Scientist: What surface does this minibinder cover?

Colleague: A mostly helical face of an Ecp2 effector domain-containing protein from Metarhizium, along with neighboring loops. It mixes nonpolar side chains with polar and charged ones.

Scientist: Here is the target: MFGGKLLALLPLLQAQVWGLAIKATDLDGNPIKARVFQVASCTSPFGWSPADINDAVGARNKLQIGPDPARSTVTILTGANKCSDISCYGEAKIVVCNNSARDLSLTYYTILQAATESMGPCLNAQVQGKVLTQGFYSEDWNVIVRKKDGSERCVL

And the 94-residue starting binder: GLTNAEADLVIGLAMVRFSEINGLNPEALKIHILLSDRLAKKPKDKKLSLEEMKKMVKEVLDSDDIDISEEDKKQFFDLFLEAYEEIKDQIDQQ

Folding the sequences together gives this model.
Amino acid sequence: MFGGKLLALLPLLQAQVWGLAIKATDLDGNPIKARVFQVASCTSPFGWSPADINDAVGARNKLQIGPDPARSTVTILTGANKCSDISCYGEAKIVVCNNSARDLSLTYYTILQAATESMGPCLNAQVQGKVLTQGFYSEDWNVIVRKKDGSERCVL
Amino acid sequence: GLTNAEADLVIGLAMVRFSEINGLNPEALKIHILLSDRLAKKPKDKKLSLEEMKKMVKEVLDSDDIDISEEDKKQFFDLFLEAYEEIKDQIDQQ
């Protein structure tokens, strides 16, 4: 009768090893893979200007002020209006662009982490004390931290 | 030393990397919020030294408000030191 326990042990051993290797989840219990950072570009073919780093960090920090930034979401439309202004502070703005085929729902904390991750490699890359970055993510979206121009409205 | 914005970026990078390893959970978010609050209370016209930042990070990680393993505390602290060196290197480049 011990042969049945041996056969059950093999699936249990494989399941235990496989299940124990999955550690990282978001607050909803989903695997951490919706925000896989691919690359940051510190320059722009569109003539964007770098923003003062204090203002860029200020714009990012506004994303953590809400009552539940890990659960509150913003919808980034696909198609013709694929870019959304997410935050601004001083001369800096944060934009998310959705290049995927469907509308994207991101928590504010996800965007905060994306902006942080994208700014790191681009600090001072063009101008001392300033940052311009566009960070690209595996689900075909990107976050932009740049100087706003005088005609752009900051909507929060 | 670092400005408050530069220090905030260091903390944020450490938290991003910590969350990639461990997931975003209530304790991780609490650590980030407490450190951001401490930085916001610092004088804006004074740069923070590495030792001042180490003290601030240790005080938050060791506070009664934070309930994570000593292994996770060490991991976050090491990530903070790595992020500090990365940002400091970029600041020192001309």

How are variants judged?

Colleague: Structures and outcomes alike are computed, with nothing measured in a lab. Each variant is compared with the baseline, the best design so far.

Scientist: Binder I91, in helix 4, grazes target L123, N124 and Q128. Does I91V help or hurt?

Colleague: It is predicted to help, and joins the baseline. Valine still brushes L123 and N124 but no longer reaches Q128. The shorter side chain may fit this target loop more easily.

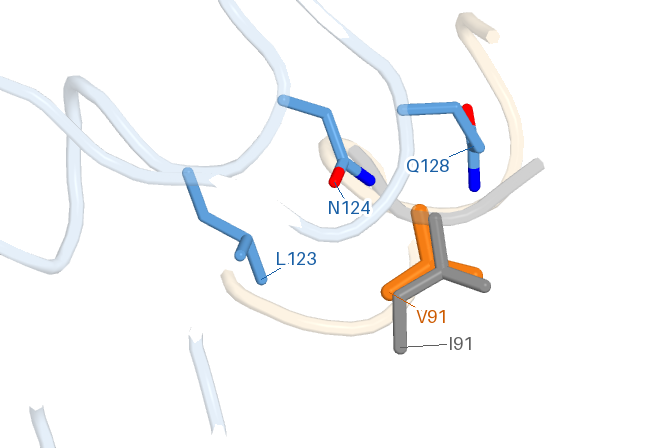
I91V beside target L123, N124 and Q128, with the old side chain gray, the new one orange and target residues blue. The close-ups each come from a single predicted structure, whose polar contacts are dashed; a bond that most other predictions lack is treated as absent in the text.

Scientist: Binder L9, in helix 1, rests against target M119. Does the binder attach better after L9K?

Colleague: No, it is predicted to attach far less well, and no reliable bound arrangement emerges. Lysine probably puts a charge where the target favors a nonpolar group shielded from water. Leucine stays.

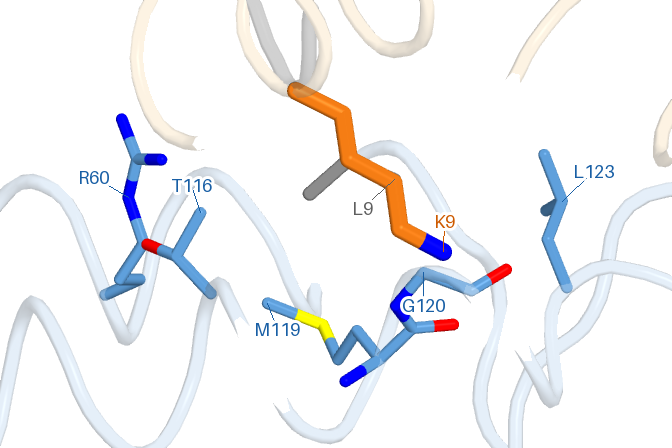
L9K laid onto the earlier design's pose, with target R60, T116, M119, G120 and L123.

Scientist: Binder L29, in helix 2, lies against target Y109. Imagine changing only that, with L29N. How would affinity compare?

Colleague: Predicted affinity is far lower, so L29 remains. Asparagine still meets Y109, but a small polar amide is probably a poor replacement for leucine against an aromatic ring.

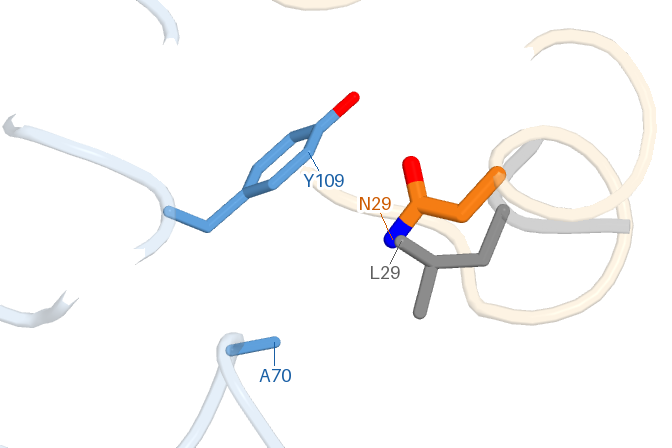
L29N with target A70 and Y109.

Scientist: Back at binder L9 and its contact with target M119, is L9H a gain, a loss or neutral?

Colleague: A large predicted loss, again without a dependable pose. Histidine is often uncharged, so charge alone is unlikely to explain both substitutions here. The site seems to need leucine's nonpolar character and shape.

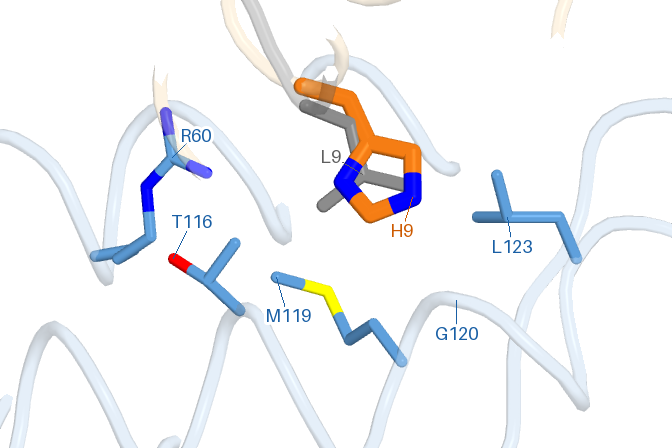
L9H with target R60, T116, M119, G120 and L123.

Scientist: Binder L13, a turn further along helix 1, sits against target T116. Does L13T help or hurt?

Colleague: It hurts predicted binding badly and is dropped. Threonine only skims T116, and a new contact between binder P26 and target L27 does not make up for it. Threonine's shorter reach and weaker preference for helices may both matter.

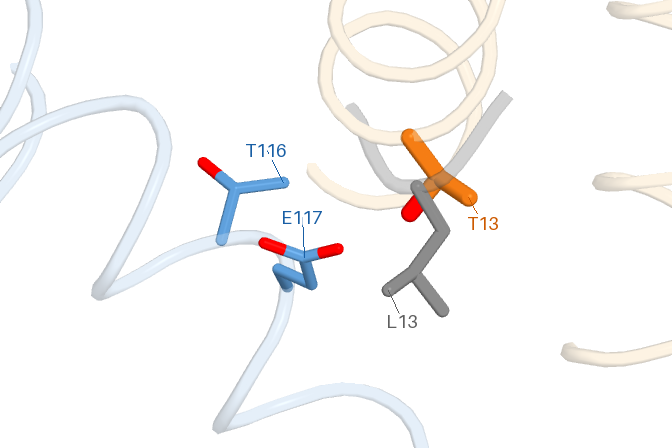
L13T with target T116 and E117.

Scientist: Binder L24, in the loop after helix 1, leans on target L27 and Y109. Is attachment better with L24E?

Colleague: No, it is modelled as about the same, so the baseline stands. Glutamate lightly touches target D26 and L27, while binder M15 settles against Y109. That contact may offset what leucine supplied.

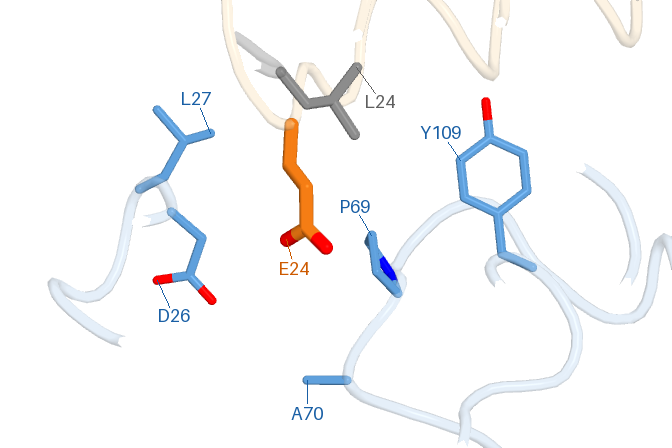
L24E with target D26, L27 and Y109.

Scientist: Binder I87, in helix 4, just reaches target G120 and L123. How would affinity compare with I87E?

Colleague: It is expected to be lower, so isoleucine stays. Glutamate retains only a faint contact with G120, and helix 1 contacts rearrange: binder E6 gains target L123, for instance, while binder L13 loses target T116. A charge beside this nonpolar patch may shift how the binder sits.

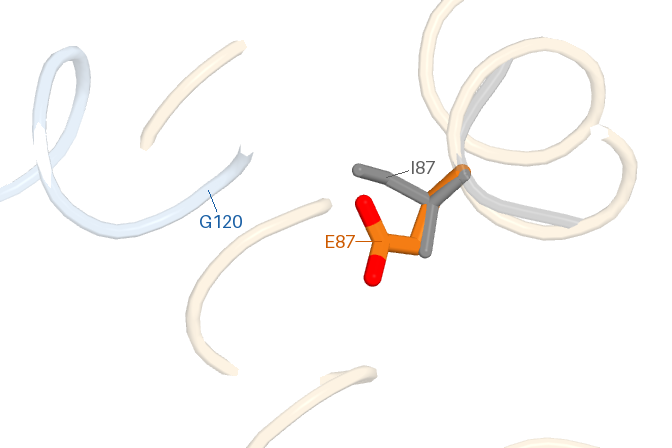
I87E near target G120, with the old binder laid onto the new pose.

Scientist: Binder M15, in helix 1, brushes target Y109 and Q113. Label M15W as gain, loss or neutral.

Colleague: A large computed loss, and it is set aside. Tryptophan presses against target Y109, L112 and Q113, so the added contact does not explain the result. Its rigid bulk may crowd a region where flexible methionine fits.

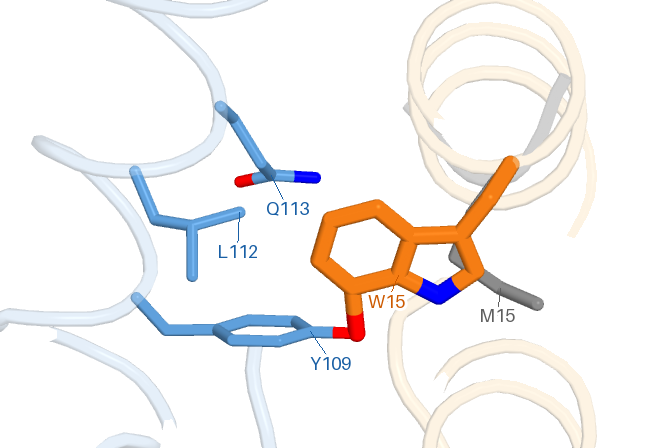
M15W with target Y109, L112 and Q113.

Scientist: Binder T3, in the loop before helix 1, has no consistent target contact. Does T3I help or hurt?

Colleague: It helps greatly in the prediction and enters the baseline alongside I91V. Isoleucine lightly touches target I53 and N54. It may extend the nonpolar edge of the interface, though such slight contact hardly explains the size of the gain.

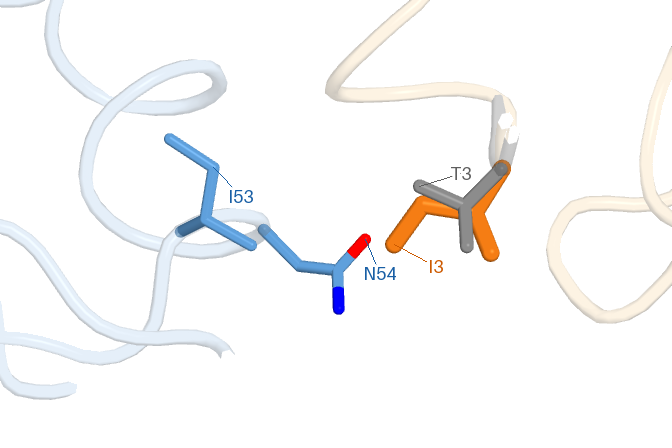
T3I with target I53 and N54.

Scientist: Binder N25, a loop residue, grazes target L27. Does N25S make the binder attach better?

Colleague: No, predicted attachment is about as before, and N25 stays. Serine grazes L27 too, suggesting that either small polar residue suits this peripheral spot.

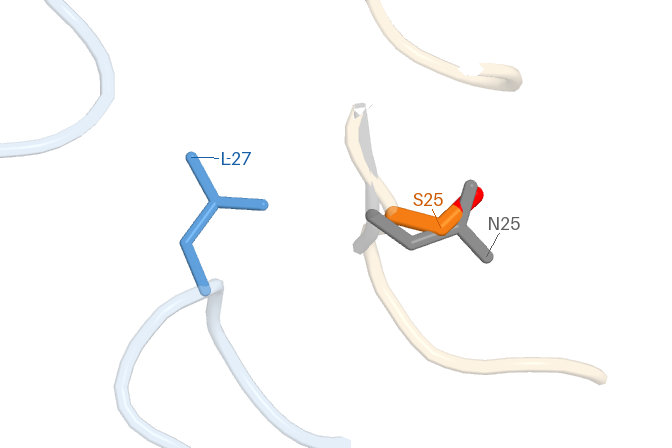
N25S with target L27.

Scientist: Binder D8, in helix 1, lies against target V57, forms a salt bridge with R60 and hydrogen-bonds to N61. Picture the baseline with D8A. What happens to affinity?

Colleague: Predicted affinity is higher, and D8A is carried forward. Alanine only brushes V57 and R60. Elsewhere, binder L9 gains target L123, binder I87 gains target G120, and binder Q90 hydrogen-bonds to the backbone of L123. Some contacts go, including binder L13 with target T116. Aspartate's polar bonds may not repay the cost of shedding its water, and alanine also favors a helix.

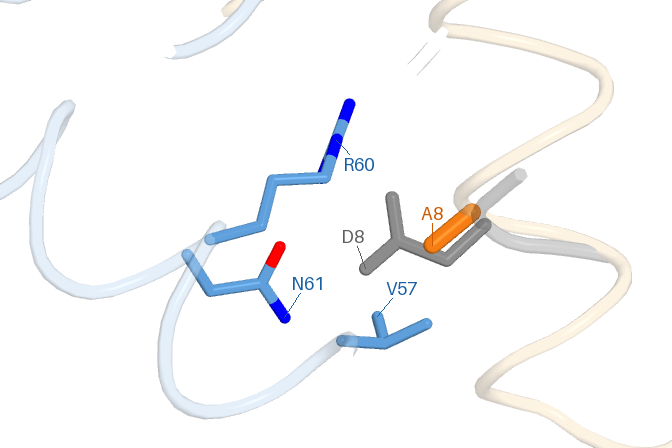
D8A with target V57, R60 and N61.

Scientist: Binder G1, at the chain's tip, makes no lasting contact with the target. Is G1N a gain, a loss or neutral?

Colleague: A large predicted loss, so glycine remains. Asparagine makes no lasting contact either. Binder L9 and I87 lose their hold on target L123, while other contacts appear, such as binder A5 with target I53. Nothing at the substituted position explains the effect.

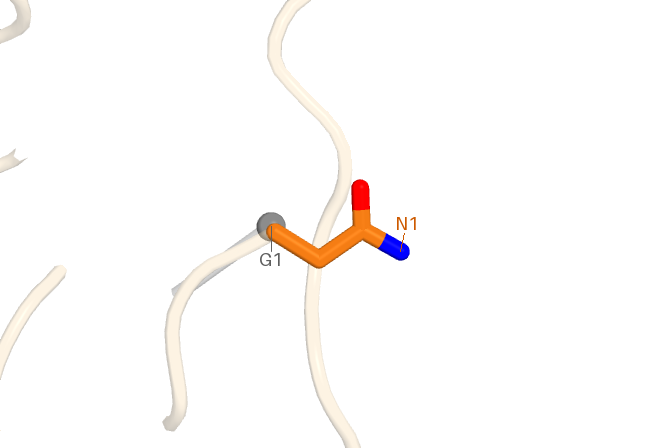
G1N, with no target residue near enough to be drawn.

Scientist: Binder E20, in helix 1, forms a salt bridge with target K33 but also sits near the like charge of target E117. Does E20L help or hurt?

Colleague: It is predicted to hurt and is not kept. Leucine finds no steady partner, and binder L9 and I87 again slip from target L123. The attraction to K33 probably outweighs any repulsion from E117.

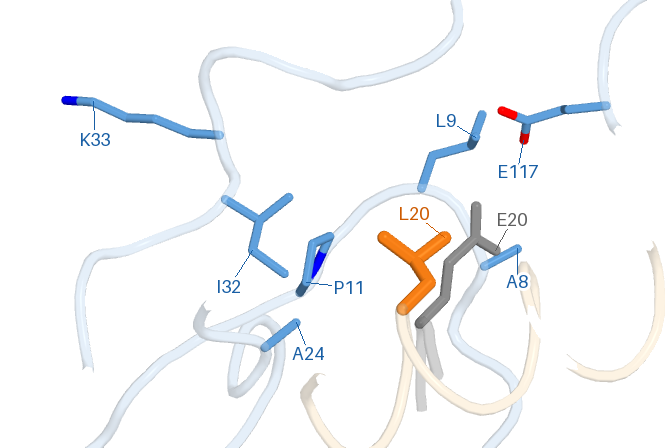
E20L with target residues including I32, K33 and E117.

Scientist: Binder A8 now skims target V57 and R60. Is attachment better after A8W?

Colleague: No, it is computed to be roughly unchanged, so alanine stays. Tryptophan lies against target V57 and N61. Binder L13 gains target T116 and E117, but binder L9 loses target L123, among other shifts that may cancel out. This position seems to accept a small or a large nonpolar residue.

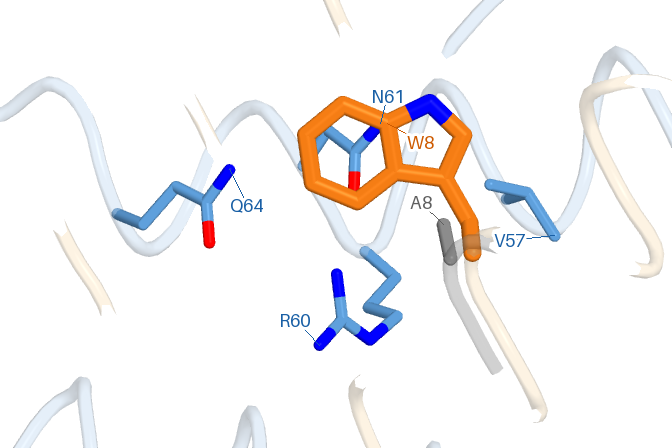
A8W with target V57, R60, N61 and Q64.

Scientist: In this baseline, binder L24 rests on target Y109 and shares a backbone-to-backbone hydrogen bond with target T25. How would an L24G variant compare in affinity?

Colleague: Its predicted affinity is far lower, so L24 stays. Glycine holds neither contact, and binder S19 loses its hydrogen bond to target Q113. Glutamate is tolerated here on an earlier baseline, so losing leucine is probably not the whole cause. Glycine may leave the loop too flexible.

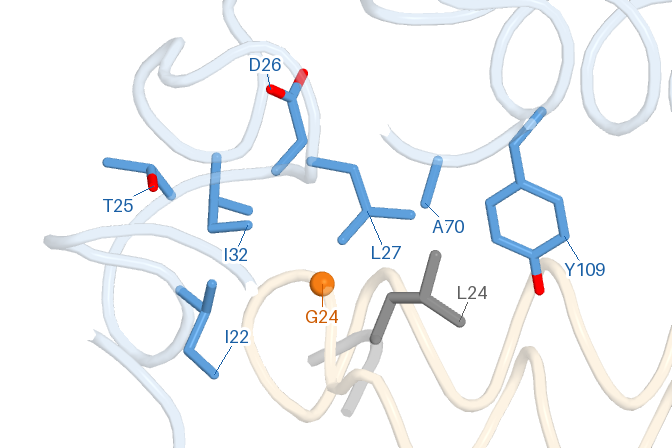
L24G with target T25, D26, L27 and Y109.

Scientist: Binder Q90, in helix 4, nestles against target P121 and L123 and hydrogen-bonds to their backbone. Gain, loss or neutral for Q90I?

Colleague: A predicted loss, so glutamine stays. Isoleucine still touches L123, but its side chain cannot form hydrogen bonds, and binder V91 also loses its backbone bond to target N124. Glutamine's amide likely helps anchor helix 4.

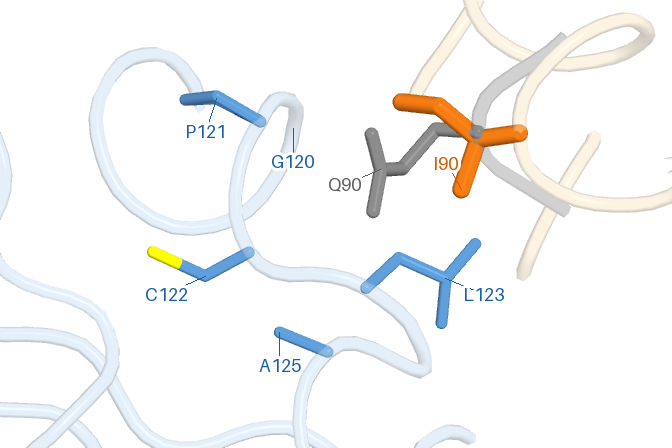
Q90I with target G120, P121, C122, L123 and A125.

Scientist: Which design is best overall?

Colleague: T3I/D8A/I91V, predicted to bind far better than the start and modelled with a confident interface. Its sequence is: GLINAEAALVIGLAMVRFSEINGLNPEALKIHILLSDRLAKKPKDKKLSLEEMKKMVKEVLDSDDIDISEEDKKQFFDLFLEAYEEIKDQVDQQ

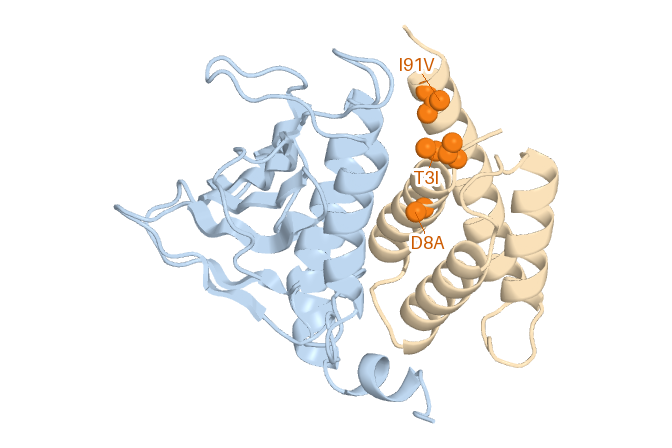
The whole final complex, with the target pale blue, the binder pale orange and side chains that differ from the start as orange spheres.

Scientist: What does this target want from a binder?

Colleague: The predictions favor leucine at binder positions 9, 13 and 29. In the final model, L9 sits among target V57, T116, M119 and L123, while binder L24, L29 and H32 gather around target Y109. L13 is preferred to threonine, although its contact with T116 comes and goes. The favored polar anchors are binder E20, paired with target K33, and binder Q90, bonded to the target backbone. Binder S19 and S36 also hydrogen-bond to target Q113 and Q64, but no variant tests them.

At the binder's edges, the predictions prefer isoleucine at 3, valine at 91, and alanine or tryptophan over aspartate at 8. They disfavor polar replacements at 9, 13 and 29, a negative charge at 87, tryptophan at 15, glycine at 24 and, for unclear reasons, asparagine at 1.